# Side-chain changes in a nanobody against gamma-glutamylcyclotransferase

Target, gamma-glutamylcyclotransferase from Hyphomicrobiales: MIEPNHLFVYGTLRAESAHPMAHRLRVAAKLLGRGHAPGLLYDLGTYAAAIFAPDQRYRVIGDVFTLGPNPRLLADLDKYEGVTGVEDADDMFQRIVIEVALDRGGSVEAWVYGLKQAPRARLIGSGDFIADRRLRKPRALHP

Starting nanobody, numbered sequentially rather than by an antibody scheme: QVQLQESGGGLVQPGGSLRLSCAASGTTYGLLNMGWYRQAPGKERELVASIHRGVLTRYAESVEGRFTISRDNVKNTLYLQMNSLKPEDTAMYYCRDFNDNSWGQGTQVTVSS

The two are predicted to dock like this:
């Protein structure tokens, strides 16, 4: 009934990212804070993907943004994520509503882009795409 | 403006192979989320293969193990390698860019004795 006013991002759109779309998000929306949600995070190399499920033990860690009134941001994000329509069965990703637990306490409902099906990719058990990439880069992390 | 141009179709005998190409220009995100579709006469267009985030692939059950989607980011070209072709693979094949929701004009594949 009521659409959420928040967006949860966990990969290339996180607040720490230098990706141009992440910059657009920071300009158009306000960072609320870090949070997590039940789900499985997968490593696609440059990109992350996740499946969200409320009964999952694993957590996906990310940033929550409060959206402004301008609907163009979500339309542009749909284009970036390859979400062509809510009912398009051929889309691999979907935009859905989840409950996100904030690190500061409490929770919000937020939009998130998630996979429809589990991929054949490495699971990031920690749920933290940014931290995982830091550990793997550079190779000198194995003294 | 996004332009997608397929090539590589033709007439081939059952059991043969073809490689389709889709040359892309003007795409907003390169070849990030791409797909191949086909449409046989009298049938609806169906997804044959897709590649998302450059690495996640999906195939129609009817072509799995025989077809391979791939891309060349230097040439900005998407490929469909089609092996062990069957008469039921006969169709017009289309390239799709999911990010821009754009389609090519198609290339005909005909598998016949």
């Amino acid at each position: 009934m009521i659409e959420p006013n928040h967006l949860f991002v966990y990969g290339t759109l996180r607040a720490e990212s230098a990706h141009p779309m992440a910059h657009r998000l920071r300009v158009a929306a306000k960072l609320l804070g870090r949070g997590h949600a039940p789900g499985l995070l997968y490593d696609l190399g440059t990109y992350a993907a996740a499946i969200f499920a409320p009964d999952q033990r694993y957590r996906v860690i990310g940033d929550v943004f409060t959206l402004g009134p301008n609907p163009r941001l979500l339309a542009d994000l749909d284009k970036y994520e390859g979400v062509t329509g809510v009912e398009d069965a051929d889309d691999m990703f979907q935009r859905i509503v989840i409950e996100v637990a904030l690190d500061r306490g409490g929770s919000v409902e937020a939009w998130v882009y998630g996979l429809k099906q589990a991929p054949r990719a490495r699971l990031i058990g920690s749920g933290d795409f940014i931290a995982d990439r830091r550990l793997r880069k550079p190779r000198a992390l194995h003294p | 403006q996004v332009q997608l141009q397929e090539s590589g179709g033709g007439l081939v005998q059952p059991g043969g192979s073809l490689r389709l190409s889709c040359a892309a220009s003007g795409t907003t995100y390169g070849l990030l989320n791409m797909g191949w579709y086909r449409q046989a006469p009298g049938k609806e267009r169906e997804l044959v293969a897709s590649i998302h985030r450059g690495v996640l692939t999906r195939y129609a059950e009817s072509v799995e193990g025989r077809f391979t989607i791939s891309r060349d980011n230097v040439k900005n070209t998407l490929y469909l390698q089609m092996n062990s072709l069957k008469p039921e693979d006969t169709a017009m094949y289309y390239c799709r860019d999911f990010n821009d929701n754009s389609w090519g004009q198609g290339t005909q594949v005909t598998v016949s004795s």

All structures and outcomes below are computed predictions, and none has been checked by experiment.

1. Changing asparagine 99 to tyrosine in CDR3 ranked lower than the starting design. The asparagine had hydrogen-bonded to the backbone of target Lys79 and Tyr80, whereas the ring only rested against those residues. Binder Tyr29, Phe98 and Asn101 also lost contacts, suggesting that the bulk disturbed nearby packing.

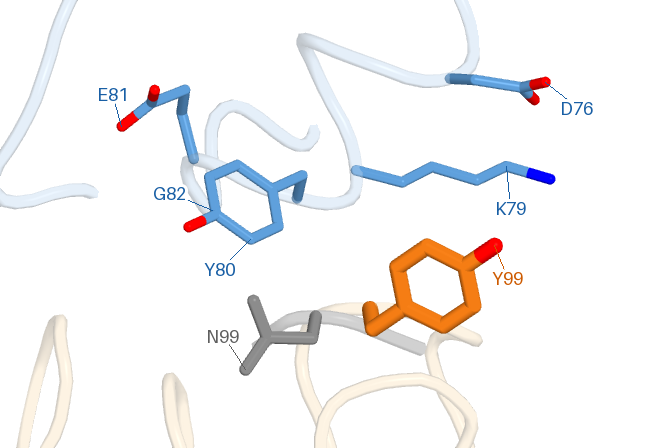
Asparagine 99 to tyrosine near target Lys79 and Tyr80, with the old side chain gray, the new one orange and target residues blue. Here and below, any dashes link polar atoms that lie close in one sampled model; the text follows the consensus of the predictions, so the two can differ.

2. Phenylalanine 98 to aspartate, also in CDR3, was strongly disfavored by the calculation. The ring had lain against target Thr84 and Asp90, and the variant could not be placed reliably. Removing that surface while bringing a negative charge toward Asp90 was a plausible cause.

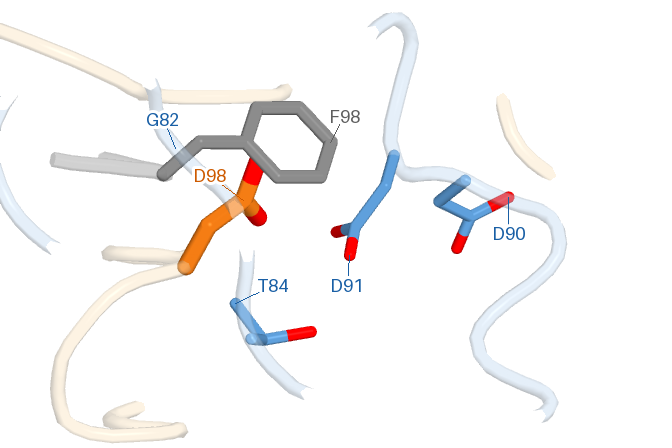
Phenylalanine 98 to aspartate, with target Thr84, Asp90 and Asp91.

3. With arginine 96 changed to glutamine in CDR3, the design ranked far lower. The arginine had formed a salt bridge with target Asp88, which a neutral amide cannot do. No dependable complex emerged, hinting that positive charge mattered beside this acidic loop.

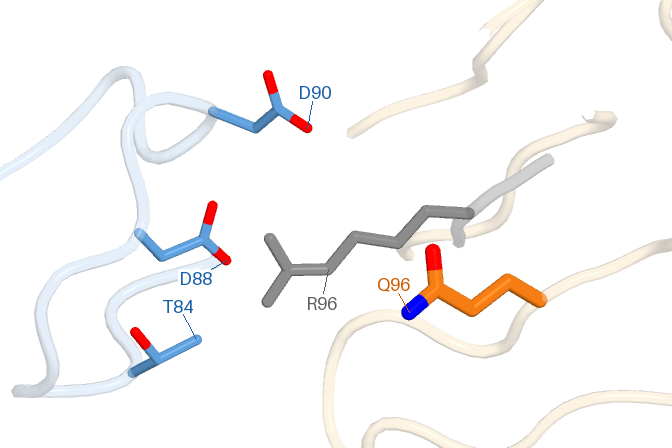
Arginine 96 to glutamine, with target Asp88 and Asp90.

4. The calculation strongly disfavored leucine 56 to glycine in CDR2. The leucine had nestled against target Leu44, Met92 and Pro119. Glycine offers no side chain to cover this hydrophobic patch and loosens the backbone, either of which could explain why the variant's placement was uncertain.

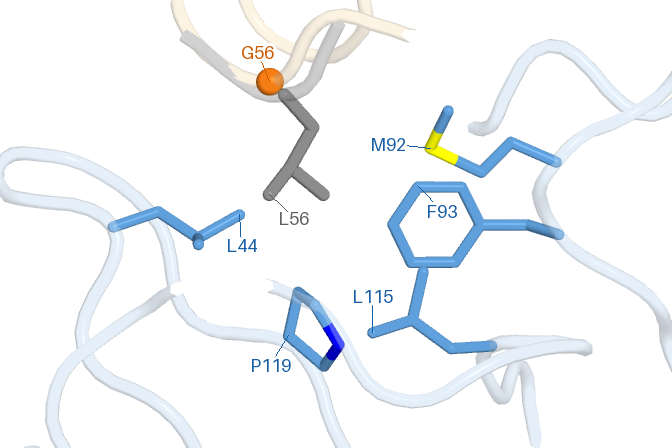
Leucine 56 to glycine, overlaid on the earlier design's pose, with target Leu44, Met92 and Pro119.

5. Tyrosine 29 to aspartate in CDR1 ranked higher and became the running best. The tyrosine had touched target Met21, Lys79 and Tyr80, while the aspartate kept no lasting contact. Elsewhere, binder His52 gained hydrogen bonds to target Tyr47 and binder Asn33 reached target Gly82, although binder Leu32 and Arg53 lost some packing. Removing the ring may have let the loops settle differently.

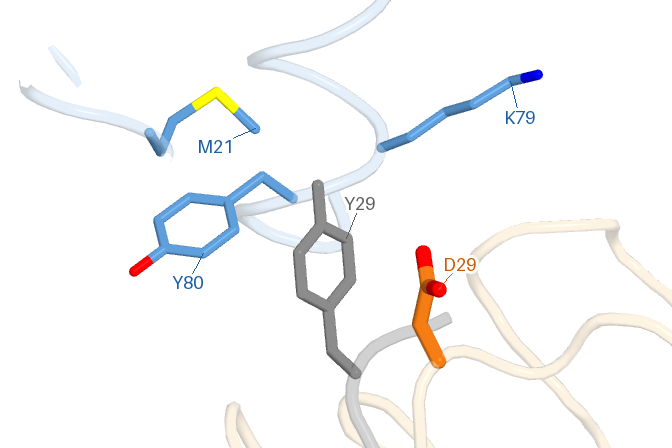
Tyrosine 29 to aspartate, with target Met21, Lys79 and Tyr80.

6. Asparagine 33 to phenylalanine in CDR1 was favored by the calculation and joined Asp29 in the running best. The asparagine had touched target Gly82 and hydrogen-bonded to the backbone of Lys79 and Tyr80. The ring gave up those bonds but spread across Gly82, Asp91 and Met92, while binder His52 and Asn99 added packing on target Glu81 and Lys79, respectively. Broader surface contact apparently outweighed the lost polar bonds.

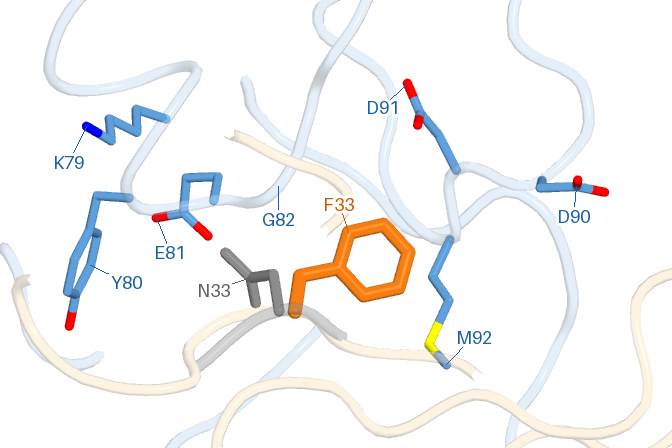
Asparagine 33 to phenylalanine, with target Lys79, Tyr80, Gly82, Asp91 and Met92.

7. Arginine 96 to glutamate in CDR3 ranked far below the running best. The change replaced the salt-bridge partner of target Asp88 with a like charge, and the model found no convincing arrangement. Repulsion was plausible, though the glutamine result suggested that losing the positive charge was already costly.

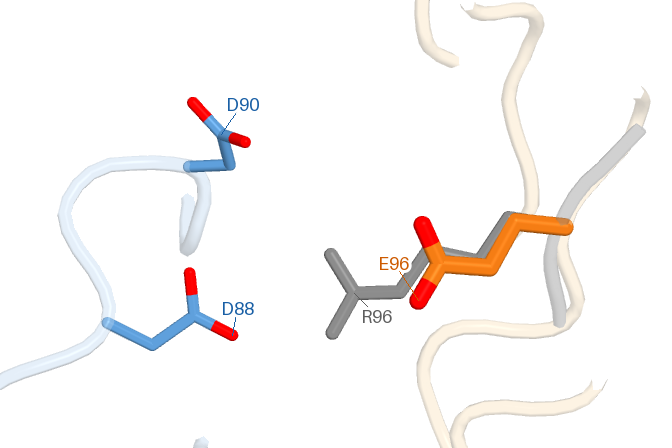
Arginine 96 to glutamate, overlaid on the earlier design's pose, with target Asp88 and Asp90.

8. The calculation disfavored leucine 32 to tryptophan in CDR1. The leucine had only grazed target Lys79 and Tyr80, and the larger ring merely brushed Tyr80. Binder Arg53, Arg58 and Phe98 gained contacts, while binder Val55 lost its packing on target Leu44. These mixed shifts did not clearly explain the result.

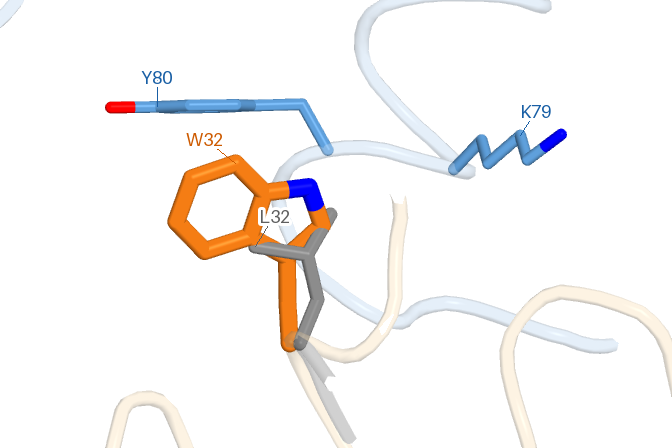
Leucine 32 to tryptophan, with target Lys79 and Tyr80.

9. Changing histidine 52 to lysine in CDR2 left the design ranked far lower. The histidine had hydrogen-bonded to target Tyr47 and the backbone of Glu81, and fitted against both residues as well as Met92 and Phe93. The variant had no trustworthy docking position, probably because a flexible, charged chain could not reproduce the ring's shape and bonding geometry.

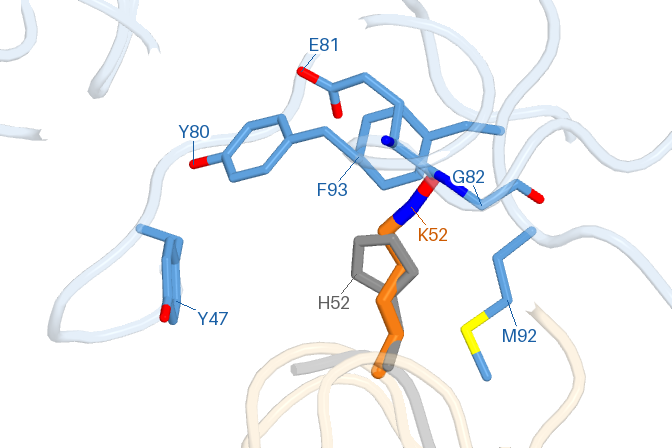
Histidine 52 to lysine, with target Tyr47, Glu81, Met92 and Phe93.

10. Arginine 58 to tryptophan in CDR2 was heavily disfavored. The arginine had lain along target Met92, and with tryptophan the complex could not be modelled with confidence. That packing alone did not account for so large an effect, though rigid bulk or the loss of charge near the target's acidic loop may have contributed.

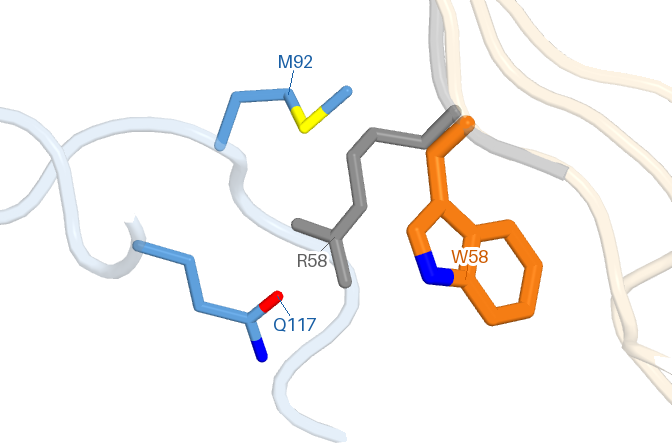
Arginine 58 to tryptophan, with target Met92 and Gln117.

11. Asparagine 99 to alanine in CDR3 ranked about level with the running best, which was retained. Alanine still touched target Lys79 but lost the hydrogen bond to its backbone. Binder Arg53 and Arg58 gained bonds to the backbone of target Tyr80 and Gln117, respectively, amid other packing shifts. The asparagine's bond thus seemed dispensable.

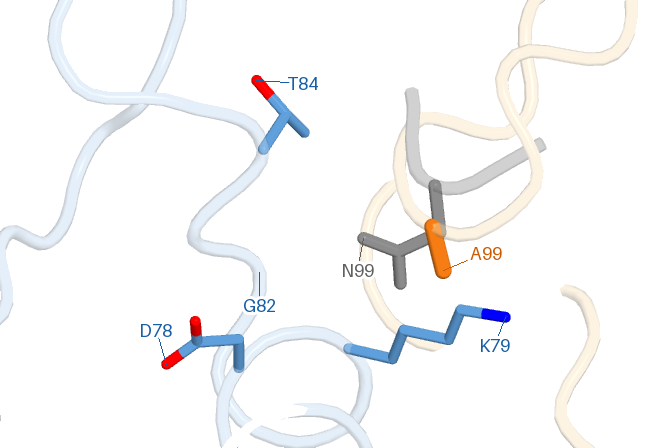
Asparagine 99 to alanine, with target Asp78, Lys79 and Gly82.

12. Serine 50 to alanine in CDR2 ranked lower. Both side chains made only glancing contact with target Met92, so the contacts left the difference unexplained. The serine hydroxyl may have helped support the binder's local structure.

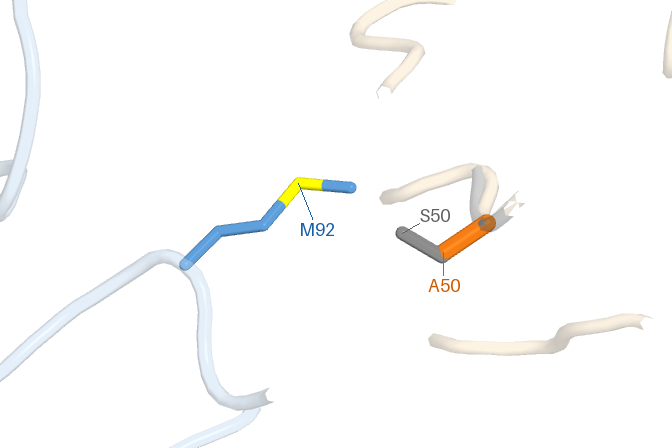
Serine 50 to alanine, with target Met92.

13. The calculation was essentially indifferent to arginine 96 to lysine in CDR3, and the running best kept arginine. Lysine formed a salt bridge with target Glu87 in place of the one with Asp88. Taken with the glutamine and glutamate results, this suggested that positive charge mattered more than the exact acidic partner.

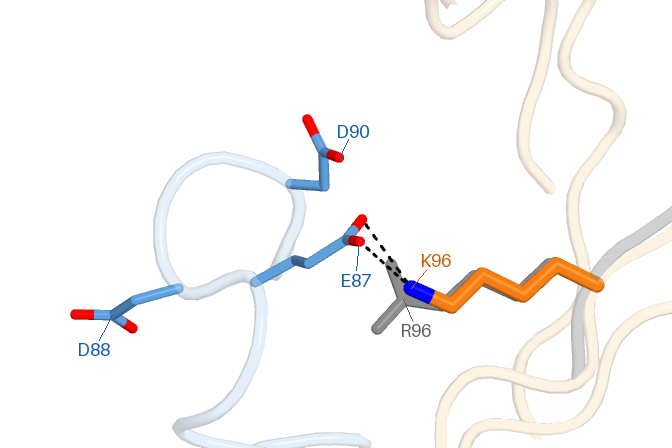
Arginine 96 to lysine, with target Glu87, Asp88 and Asp90.

14. Serine 50 to arginine in CDR2 ranked far lower. Where serine had skimmed target Met92, arginine made a salt bridge with Asp90 and a hydrogen bond to its backbone, and binder Arg58 also paired with Asp90. However, framework residues Tyr37 and Leu47 of the binder lost their contacts with that aspartate, and binder Phe33 left Met92. The new bonds seemed to come at the expense of the existing fit.

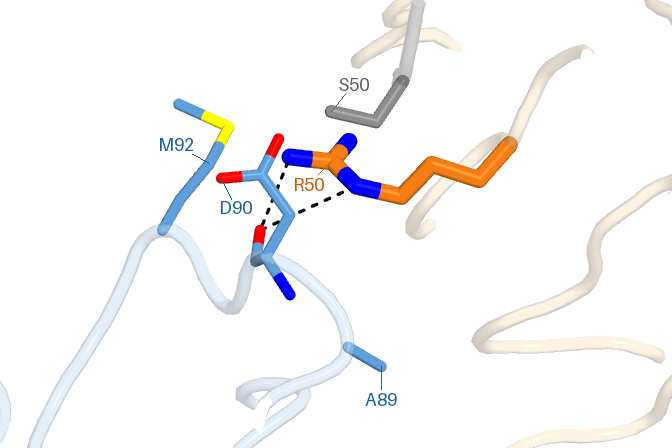
Serine 50 to arginine, with target Asp90 and Met92.

15. Serine 50 to isoleucine in CDR2 was strongly disfavored by the calculation. Isoleucine packed more fully on target Met92, and binder Arg58 bonded to the backbone of target Asp90, but binder His52 lost contact with Met92 and binder Leu47 with Asp90. Crowding could explain both larger replacements, while the alanine result suggested that small size alone was insufficient.

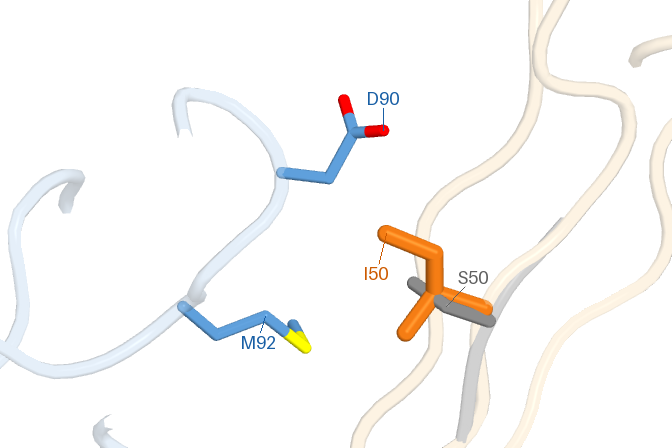
Serine 50 to isoleucine, with target Asp90 and Met92.

16. Asparagine 99 to threonine in CDR3 left the ranking about unchanged and was not carried forward. Like alanine, threonine touched target Lys79 without bonding to its backbone, while binder Leu32, Arg58 and Phe98 gained contacts. The position appeared to tolerate compact residues, unlike the tyrosine tried on the starting design.

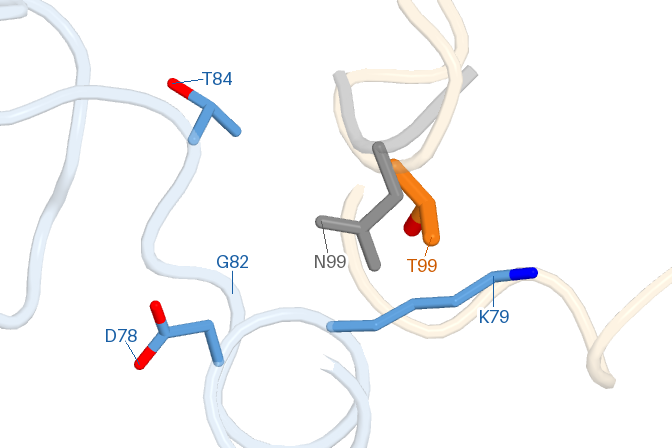
Asparagine 99 to threonine, with target Asp78, Lys79 and Gly82.

The best design overall came from trial 6 and carried tyrosine 29 to aspartate and asparagine 33 to phenylalanine. It ranked far higher than the start, with a confidently predicted interface.

Final nanobody: QVQLQESGGGLVQPGGSLRLSCAASGTTDGLLFMGWYRQAPGKERELVASIHRGVLTRYAESVEGRFTISRDNVKNTLYLQMNSLKPEDTAMYYCRDFNDNSWGQGTQVTVSS

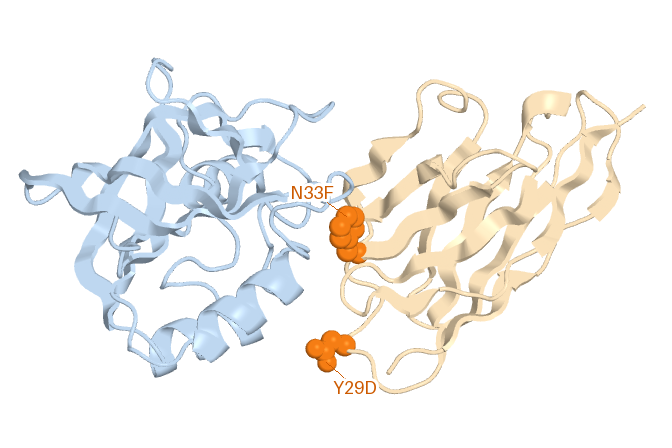
The whole final complex, with the target pale blue, the binder pale orange and the changed side chains, Asp29 and Phe33, as orange spheres.

Against this target, the predictions favored close packing around its Met92. On the binder, that meant an aromatic ring at 33, histidine at 52 for both packing and hydrogen bonds, leucine at 56 against target Leu44 and Met92, and arginine at 58. Beside the target's acidic loop, they favored a positive side chain at binder position 96 and phenylalanine at 98. Binder Tyr37 and Leu47 also met target Asp90, binder Arg53 and Val55 met target Tyr47, and binder Glu64 paired with target Arg120, though none of these was varied.

Elsewhere on the binder, the predictions preferred aspartate to tyrosine at 29, serine at 50 and a compact residue at 99. They argued against large rings at 32, 58 and 99, added bulk at 50, lysine at 52, glycine at 56, a neutral or acidic residue at 96, and aspartate at 98, where it would face the target's own negative charge.